Substitutions in an antibody Fv against a discoidin domain-containing protein

The target was a discoidin domain-containing protein from a Chitinophagaceae bacterium, possibly just one domain of it. Its site combined strand residues, several of them aromatic, with neighboring loops.

Target sequence: MSKSSQFLGFSGDDLEATIDLGKILTLNNISLHVFEQTASWIYRPGFASFYTSENGKDFQLLGNVINNESGRHLLYKIEKQANTRYIKIIAKNAGTIADGNPGAGNKAWLFVDEIEVN

Starting Fv: VH: QVQLVQSGAEVKKPGASVKVSCKASGYTSNYYDINWVRQAPGQGLEWMGWIFLEIGPTNYAQKVQGRVTMTADTSTSTAYMDLRSLRSDDTAVYYCARLYDDDDDDDDDDLDVWGQGTTVTVSS VL: DIVMTQTPLSLSVTPGQPASISCKSSQSVQSTGGKNLLYWYLQKPGQPPQLLIYEMNKRASGVPDRFSGSGSGTDFTLKISRVEAEDVGIYYCMQKLFSPSTFGQGTKVEIK

Folding the sequences together gives this model.
């Protein structure tokens, strides 16, 4: 199956996604899957922040994640149990690409290909 | 086996447009750039731009900025290059290519795939 | 735009003799990760270009070890230790660090 229907791309902007699970559920982890391909000016987020909410208005920080691993397919995962209906993820775009990197001076793309909740 | 197959030759008059297609097969995803490179008769290679197939970001060479549009159809894994306001000096062979990606850590490291080329002739 | 300058533009070689092609970039093509984003291509008559060398000095799969790349800073060299008849064509260097990606003018290699 192609992942194209699940893919989100952001030129110079952070990802901010809110997911309504439909009811309060017990979660054990939240995973953000991102793609990095610097030749295409697609850069990993500087960090990802994970929030939960029972009512969709009052969000509590569950945690922040940084990924410094090599590779093109990168995982930003928070492993904390929560009872929640809503999840918010903020992934910080790399911004203006630094000198000496492909696409320097231009805005980085942030590419999210999957969000998993377990 | 990975392949890029381009549309057939075109003959155009100055001021017209041309749209060249580039169909990828043998891939399981659209997580790559398709680059467009042209070569005028007896001349060297000229990079025109790329499109990232899955989500559509594009980057065009300044020389063709404003006259070129690169698009993709992810359902058929096909990239397109549309060049408008054609001039006689746009006469060239147009290649699509998936060029080596230096961030790739897969075991497959012989990584360029080029289409067969599409001859576009612009003449009155 | 980064200018890639190749020398010589034409080379006539007796089979079995070495060949050397220079490529000079107008700015360094080394990324902050230390990779030189410098590539060598061969275009045989009537064919699309084919990759020979990536990241300055790495041979693409299936490329004979008589081809080698080297360089530093802005100066790069492709060497063919023993030219064979199948090596005829036009050789291009290319950089991918700066947009637009740019090719050298090409070096035509022929057999005497």
């Amino acid at each position: 199956m192609s992942k194209s229907s699940q893919f989100l791309g952001f030129s110079g902007d952070d990802l901010e996604a809110t997911i309504d699970l439909g009811k309060i559920l017990t979660l054990n982890n939240i995973s953000l899957h991102v793609f990095e391909q610097t030749a295409s000016w697609i850069y990993r987020p500087g960090f990802a922040s994970f929030y939960t909410s029972e009512n969709g208005k009052d969000f509590q920080l569950l945690g922040n994640v940084i990924n410094n691993e090599s590779g093109r397919h990168l995982l930003y995962k928070i492993e904390k149990q929560a009872n929640t209906r809503y999840i918010k993820i903020i992934a910080k775009n790399a911004g203006t690409i630094a000198d000496g990197n492909p696409g320097a001076g231009n805005k980085a793309w942030l590419f999210v290909d999957e969000i998993e909740v377990n | 086996q990975v392949q890029l197959v381009q549309s057939g030759a075109e003959v155009k008059k100055p001021g017209a447009s041309v749209k060249v297609s580039c169909k990828a097969s043998g891939y399981t995803s659209n997580y790559y750039d398709i680059n467009w490179v042209r070569q005028a008769p007896g001349q060297g290679l000229e990079w025109m731009g790329w499109i990232f197939l899955e989500i559509g970001p594009t980057n065009y060479a300044q020389k063709v900025q404003g006259r070129v549009t690169m698009t993709a159809d992810t359902s058929t894994s096909t990239a397109y290059m549309d060049l408008r306001s054609l001039r006689s000096d746009d006469t060239a062979v147009y290649y699509c290519a998936r060029l080596y990606d230096d961030d790739d850590d897969d075991d497959d490291d012989d990584l360029d795939v080029w289409g067969q080329g599409t001859t576009v002739t612009v003449s009155s | 735009d980064i200018v890639m300058t190749q020398t010589p533009l034409s080379l006539s070689v007796t089979p079995g003799q070495p060949a050397s092609i220079s490529c000079k970039s107008s700015q360094s093509v080394q990324s902050t990760g230390g990779k030189n984003l410098l590539y060598w291509y061969l275009q045989k008559p009537g064919q699309p270009p084919q990759l020979l060398i990536y990241e300055m000095n790495k041979r693409a799969s299936g490329v004979p070890d008589r081809f080698s790349g080297s360089g530093s800073g802005t100066d790069f060299t492709l060497k063919i230790s023993r030219v064979e008849a199948e090596d005829v064509g036009i050789y291009y260097c290319m950089q991918k660090l700066f947009s637009p990606s740019t090719f050298g003018q090409g070096t035509k290699v022929e057999i005497k």

All structures and outcomes here were computed, and none was measured experimentally. Numbering runs sequentially along each chain, without an antibody scheme. Each trial was compared with the parent sequence, meaning the best design up to that point.

1. Heavy-chain W50I/E54Y/N59V changed three CDR-H2 residues. Trp50 had rested against target Ser40 and Trp41, Glu54 against Phe7 and Phe111, and Asn59 against Trp41. The variant was a far poorer predicted binder and was dropped. No reliable pose emerged. Disturbing both partners of target Trp41 may have been costly, but the substitutions were not tested separately.

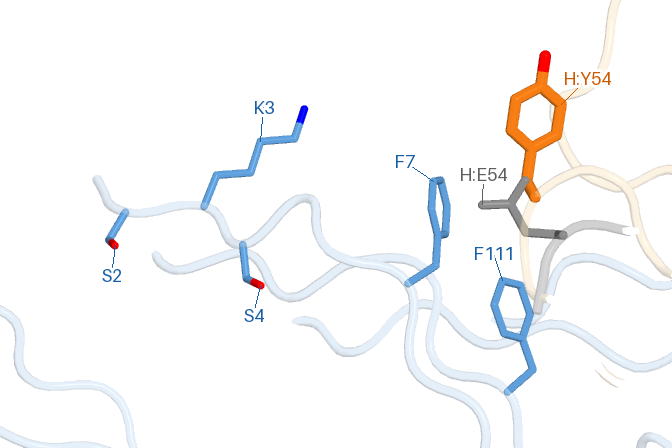
Heavy-chain E54Y near target Phe7 and Phe111, with the old side chain gray, the new one orange and target residues blue. In every panel, a dashed line is a polar contact in that particular model; only those that persist from model to model count as bonds in the text.

2. Heavy-chain Y31R/F52V was combined with light-chain L37I. Tyr31 had contacted target Phe7, Phe35, His73 and Phe111 and hydrogen-bonded to Asp113. Phe52 had touched Phe35, Ser40, Ile42 and Phe111, while Leu37 grazed Pro102. Predicted binding was essentially unchanged, so the parent sequence stayed. Arg31 hydrogen-bonded to target Gln37 but lay near the like-charged Arg72, Val52 kept only Ile42 and Phe111, and Ile37 had no steady contact. Heavy-chain Tyr32 picked up target Phe35 and Phe111, perhaps compensating for the lost aromatic rings.

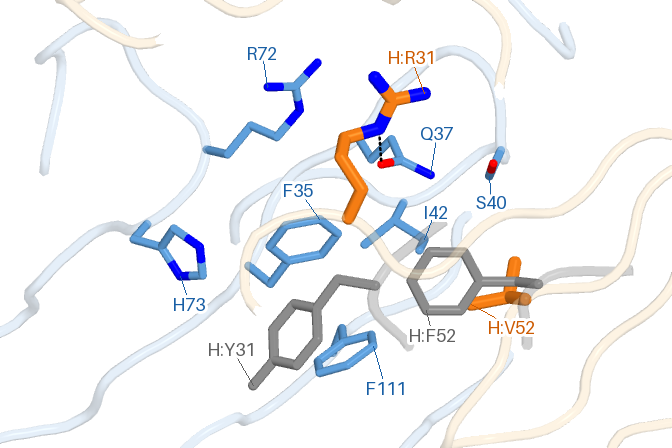
Heavy-chain Y31R/F52V with target Phe35, Gln37, Ile42, Arg72 and Phe111.

3. Heavy-chain D101S/D107Y replaced two aspartates in CDR-H3. Asp101 had touched target Gln37 and formed a salt bridge with Arg72, whereas Asp107 had no lasting contact. The pair was predicted to boost binding and was carried forward. Ser101 only brushed target Gln37 and Ala39, and Tyr107 had no stable partner. However, heavy-chain Asp103 gained a hydrogen bond to the target Ala39 backbone and contact with Arg72. Reducing repulsion within this very acidic loop may have outweighed the lost salt bridge.

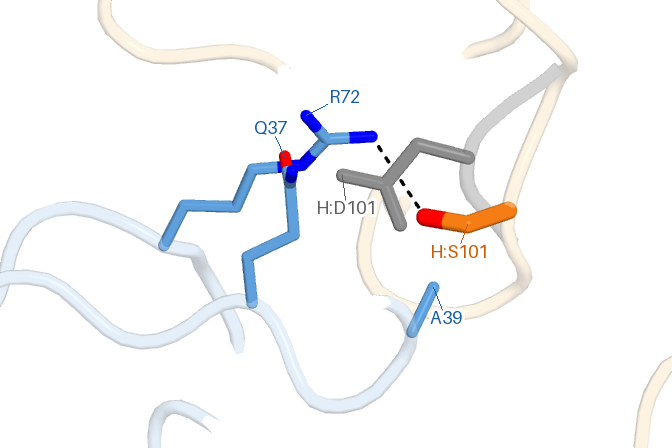
Heavy-chain D101S beside target Gln37, Ala39 and Arg72.

4. Heavy-chain P57I/D109F came with light-chain K96M. Pro57 had lain against target Trp109, Asp109 had no persistent contact, and Lys96 skimmed Ala39 and Pro102. The calculation favored this set, which became the parent sequence. Ile57 reached target Ile42 as well as Trp109, while Phe109 and Met96 made no steady contacts. Heavy-chain Arg98 no longer sat close to target Arg72, although heavy-chain Asp103 lost its hold on Gln37 and the Thr38 backbone. Broader hydrophobic packing and less repulsion plausibly helped, but no single substitution could be credited.

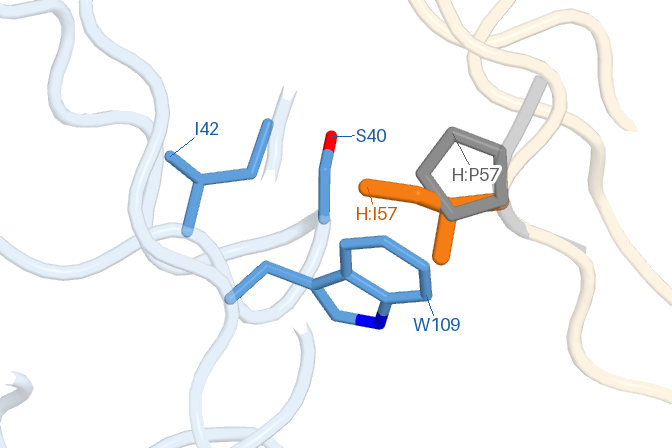
Heavy-chain P57I with target Ser40, Ile42 and Trp109.

5. Heavy-chain D33N altered a CDR-H1 residue that hydrogen-bonded to target Ser40. It was predicted to stabilize the complex and was kept. Asn33 preserved that bond, and heavy-chain Phe52 gained contact with target Gln37. In CDR-H3, Asp104 formed a backbone-to-backbone hydrogen bond with target Gly71, and the Asp106 backbone bonded to Thr38. A neutral amide probably suited this spot because it can hydrogen-bond without the cost of partly burying a charge.

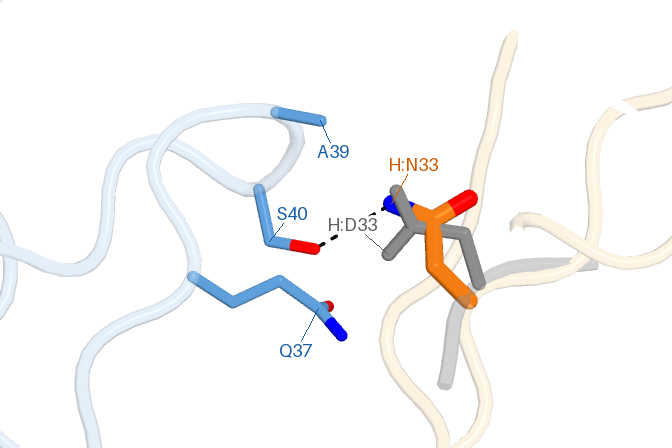
Heavy-chain D33N near target Gln37, Ala39 and Ser40.

6. Heavy-chain E54D/I57V/F109W shortened two side chains and enlarged a third. Glu54 had touched target Phe7, and Ile57 had touched Ile42 and Trp109. Phe109 had by now settled against Ala39 and Pro102. The combination was predicted to diminish binding sharply and was discarded. Asp54 lost its contact, Val57 lost Ile42, and the new tryptophan added Thr38. Heavy-chain Asp104 also lost its bond to target Gly71, and Asp106 left Glu36 and Arg72. Shorter reach in CDR-H2, a bulky ring shifting CDR-H3, or both could have been responsible.

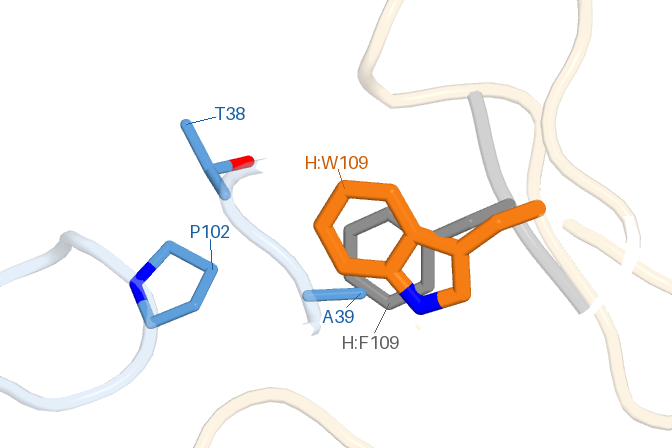
Heavy-chain F109W beside target Thr38, Ala39 and Pro102.

7. Light-chain G33K/A60F changed CDR-L1 and CDR-L2 residues that had no regular contact with the target. Predicted binding held level, and the pair was not adopted. Neither new side chain engaged the target, which likely explains the indifference.

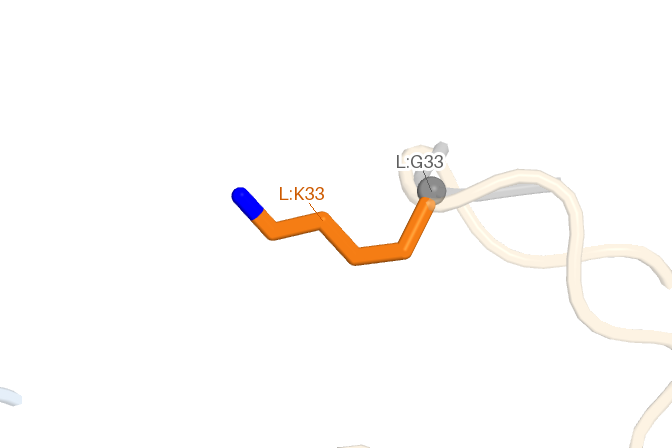
Light-chain G33K, with no target residue close enough to draw.

8. Heavy-chain E54K/I55L/D106P involved two loops. Glu54 had contacted target Phe7, and Ile55 had contacted Trp109 and Phe111. Asp106 had touched Arg72 and the like-charged Glu36, with its backbone bonded to Thr38. The calculation showed no real preference, leaving the parent sequence in place. Lys54 reached Phe7 and Phe111, Leu55 traded Trp109 for Phe7 and Gly9, and Pro106 touched Glu36 and Gly71 while keeping the Thr38 bond. Heavy-chain Tyr31 lost packing against target Asp113. These gains and losses may have canceled.

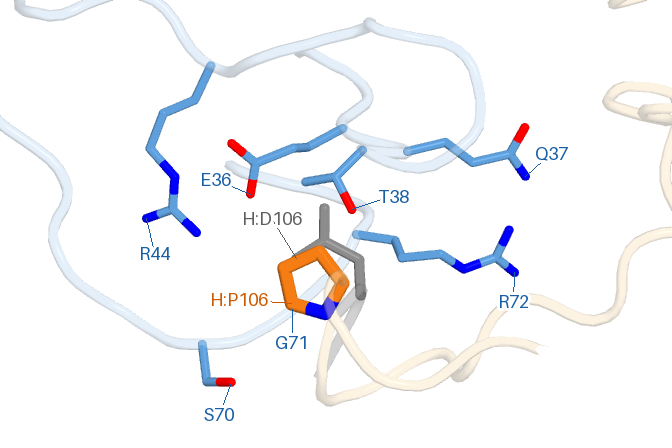
Heavy-chain D106P among target Glu36, Thr38, Gly71 and Arg72.

9. Heavy-chain E54K was paired with light-chain S99N. Glu54 had lain on target Phe7, and Ser99 had just reached Trp41. This variant was a poorer predicted binder and was set aside. Lys54 again added Phe111, Asn99 packed against Trp41, and the heavy-chain Tyr31 backbone bonded to Gln37. But Tyr31 lost packing on target Asp113, heavy-chain Ser101 left Gln37, and Asp103 lost its backbone bond with Arg72. Those losses may have dominated. Because Lys54 also appeared in the neutral trial 8, it could not be blamed alone.

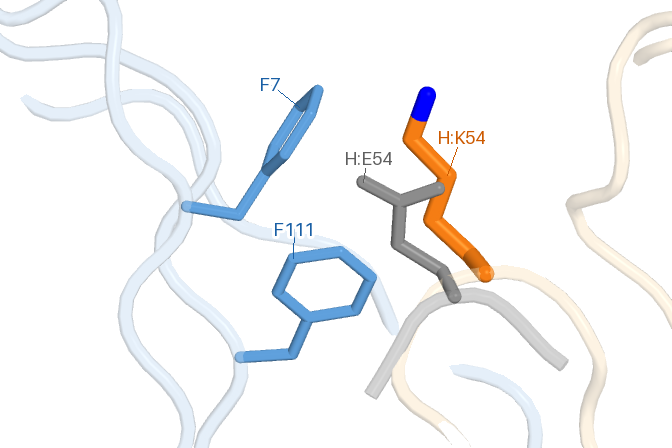
Heavy-chain E54K near target Phe7 and Phe111.

10. Heavy-chain D106P was tried with light-chain Q30L. Asp106 had contacted target Glu36, Arg72 and Thr38, while Gln30 had no steady partner. The pair made little difference to predicted binding and was not retained. Pro106 kept Glu36 and the Thr38 bond, and Leu30 stayed uninvolved. Light-chain Thr32 gained packing on target Asn101, while the heavy-chain Ser101 backbone lost a bond to Arg72. As in trial 8, the backbone at position 106 seemed to matter more than its charge.

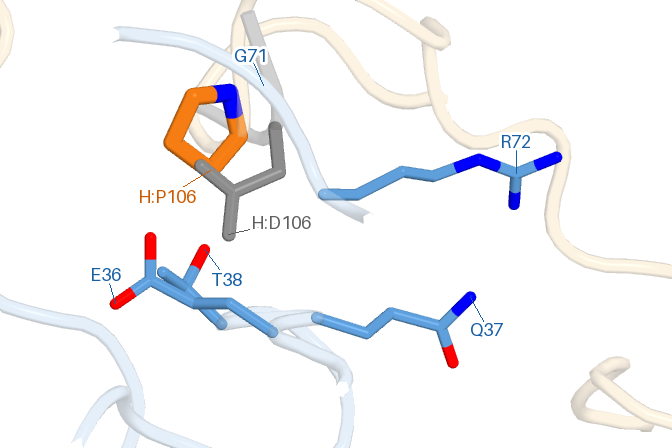
Heavy-chain D106P with target Glu36, Thr38 and Arg72.

11. Heavy-chain Y31M replaced the ring that lay among target Phe7, Phe35, His73 and Phe111 and hydrogen-bonded to Asp113. The calculation disfavored it, so tyrosine stayed. Met31 made no lasting contact. Methionine offers neither a ring nor a hydroxyl, and apparently nothing compensated as it may have in trial 2.

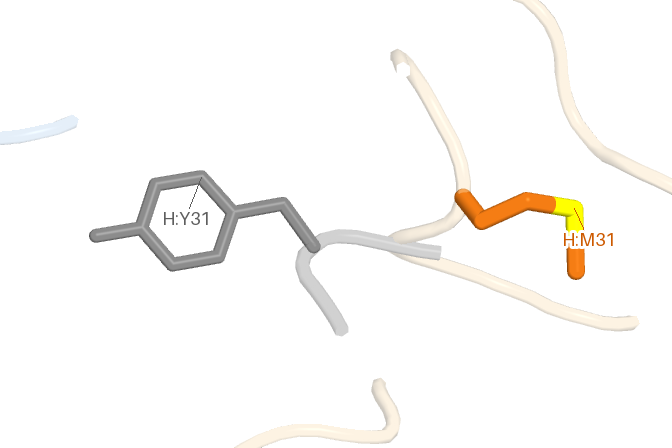
Heavy-chain Y31M, with the old binder laid onto the new pose and no target residue close enough to draw.

12. Heavy-chain Y31L/W50T removed two aromatics: Tyr31 from that same cluster, and Trp50 from target Ser40 and Trp41. It was predicted to destabilize the complex severely and was rejected. No dependable pose was found, so new contacts could not be assigned. Both variants lacking Trp50 behaved this way, suggesting an anchoring role, although both carried other substitutions.

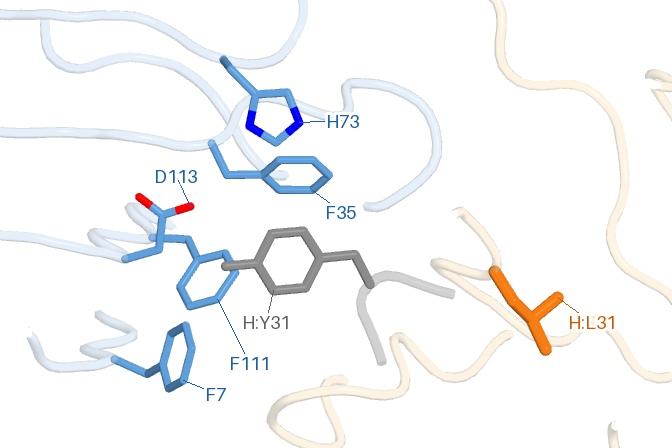
Heavy-chain Y31L laid onto the earlier design's pose, with target Phe7, Phe35, His73, Phe111 and Asp113.

13. Light-chain S31N changed a residue that grazed target Gly100. Predicted binding stayed about the same, and serine remained. Asn31 touched Gly100 just as lightly, and heavy-chain Tyr107 lost a hydrogen bond it had acquired to target Asn101. This edge position seemed to accept either small polar residue.

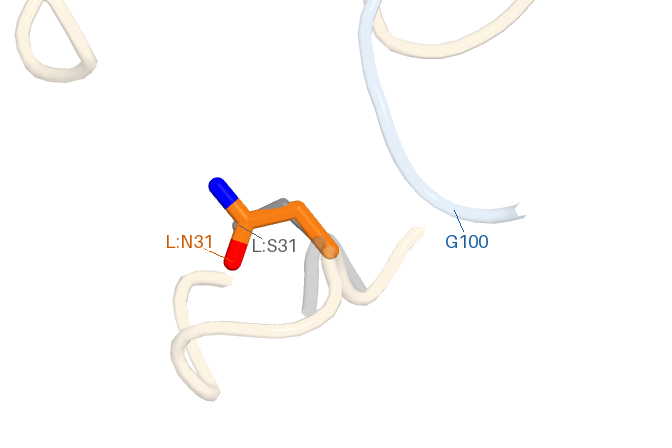
Light-chain S31N next to target Gly100.

14. Heavy-chain D108T replaced a CDR-H3 residue with no consistent target contact. The substitution was predicted to diminish binding and was not kept. Thr108 brushed target Ala39, and heavy-chain Phe109 gained Thr38. However, heavy-chain Ser101 left target Gln37, and Asp103 and Asp104 lost their backbone bonds with Arg72 and Gly71. Asp108 may therefore have supported the loop's shape.

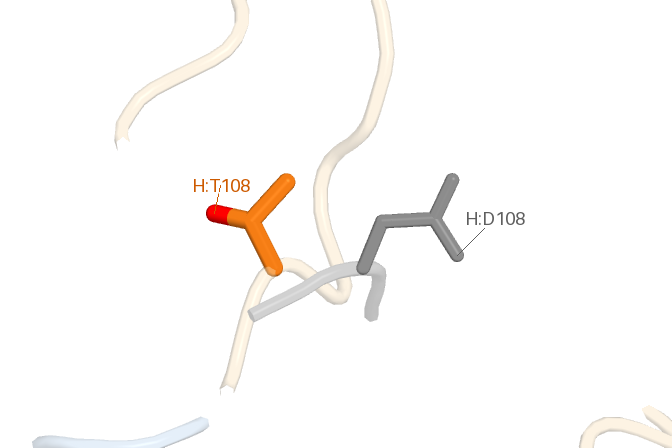
Heavy-chain D108T, with no target residue close enough to draw.

The best design came from trial 5 and was a far better predicted binder than the start, with a confidently modelled interface. It carried heavy-chain D33N/P57I/D101S/D107Y/D109F and light-chain K96M.

Final Fv: VH: QVQLVQSGAEVKKPGASVKVSCKASGYTSNYYNINWVRQAPGQGLEWMGWIFLEIGITNYAQKVQGRVTMTADTSTSTAYMDLRSLRSDDTAVYYCARLYSDDDDDYDFDLDVWGQGTTVTVSS VL: DIVMTQTPLSLSVTPGQPASISCKSSQSVQSTGGKNLLYWYLQKPGQPPQLLIYEMNKRASGVPDRFSGSGSGTDFTLKISRVEAEDVGIYYCMQMLFSPSTFGQGTKVEIK

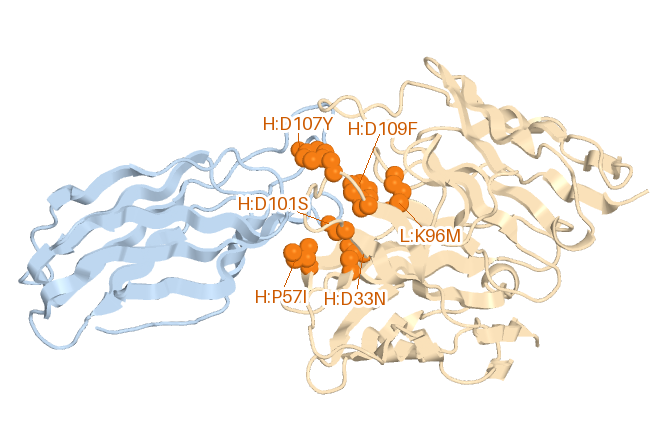
The final complex, with the target pale blue, the binder pale orange and side chains differing from the start as orange spheres.

Overall, the predictions favored covering the target's aromatic surface with large side chains. Heavy-chain Tyr31 served the cluster around target Phe35 and Phe111 and bonded to Asp113, with heavy-chain Phe52 alongside. Heavy-chain Trp50 and Asn59 met target Trp41, and Ile57 spanned Ile42 and Trp109. Opposite target Ser40, neutral asparagine at heavy-chain position 33 was preferred to aspartate.

The calculation also favored a less acidic CDR-H3 that retained backbone bonds to target Thr38, Gly71 and Arg72, plus a salt bridge from heavy-chain Asp103 to Arg72. Heavy-chain Tyr107 and Phe109 and light-chain Thr32 and Leu97 ended up covering the target loop from Gly100 to Pro102. By these predictions, the things to avoid were aliphatic replacements for heavy-chain Tyr31, combinations that removed Trp50 or shortened positions 54 and 57, and changes that loosened the CDR-H3 backbone bonds to Gly71 and Arg72, even from a position outside the interface.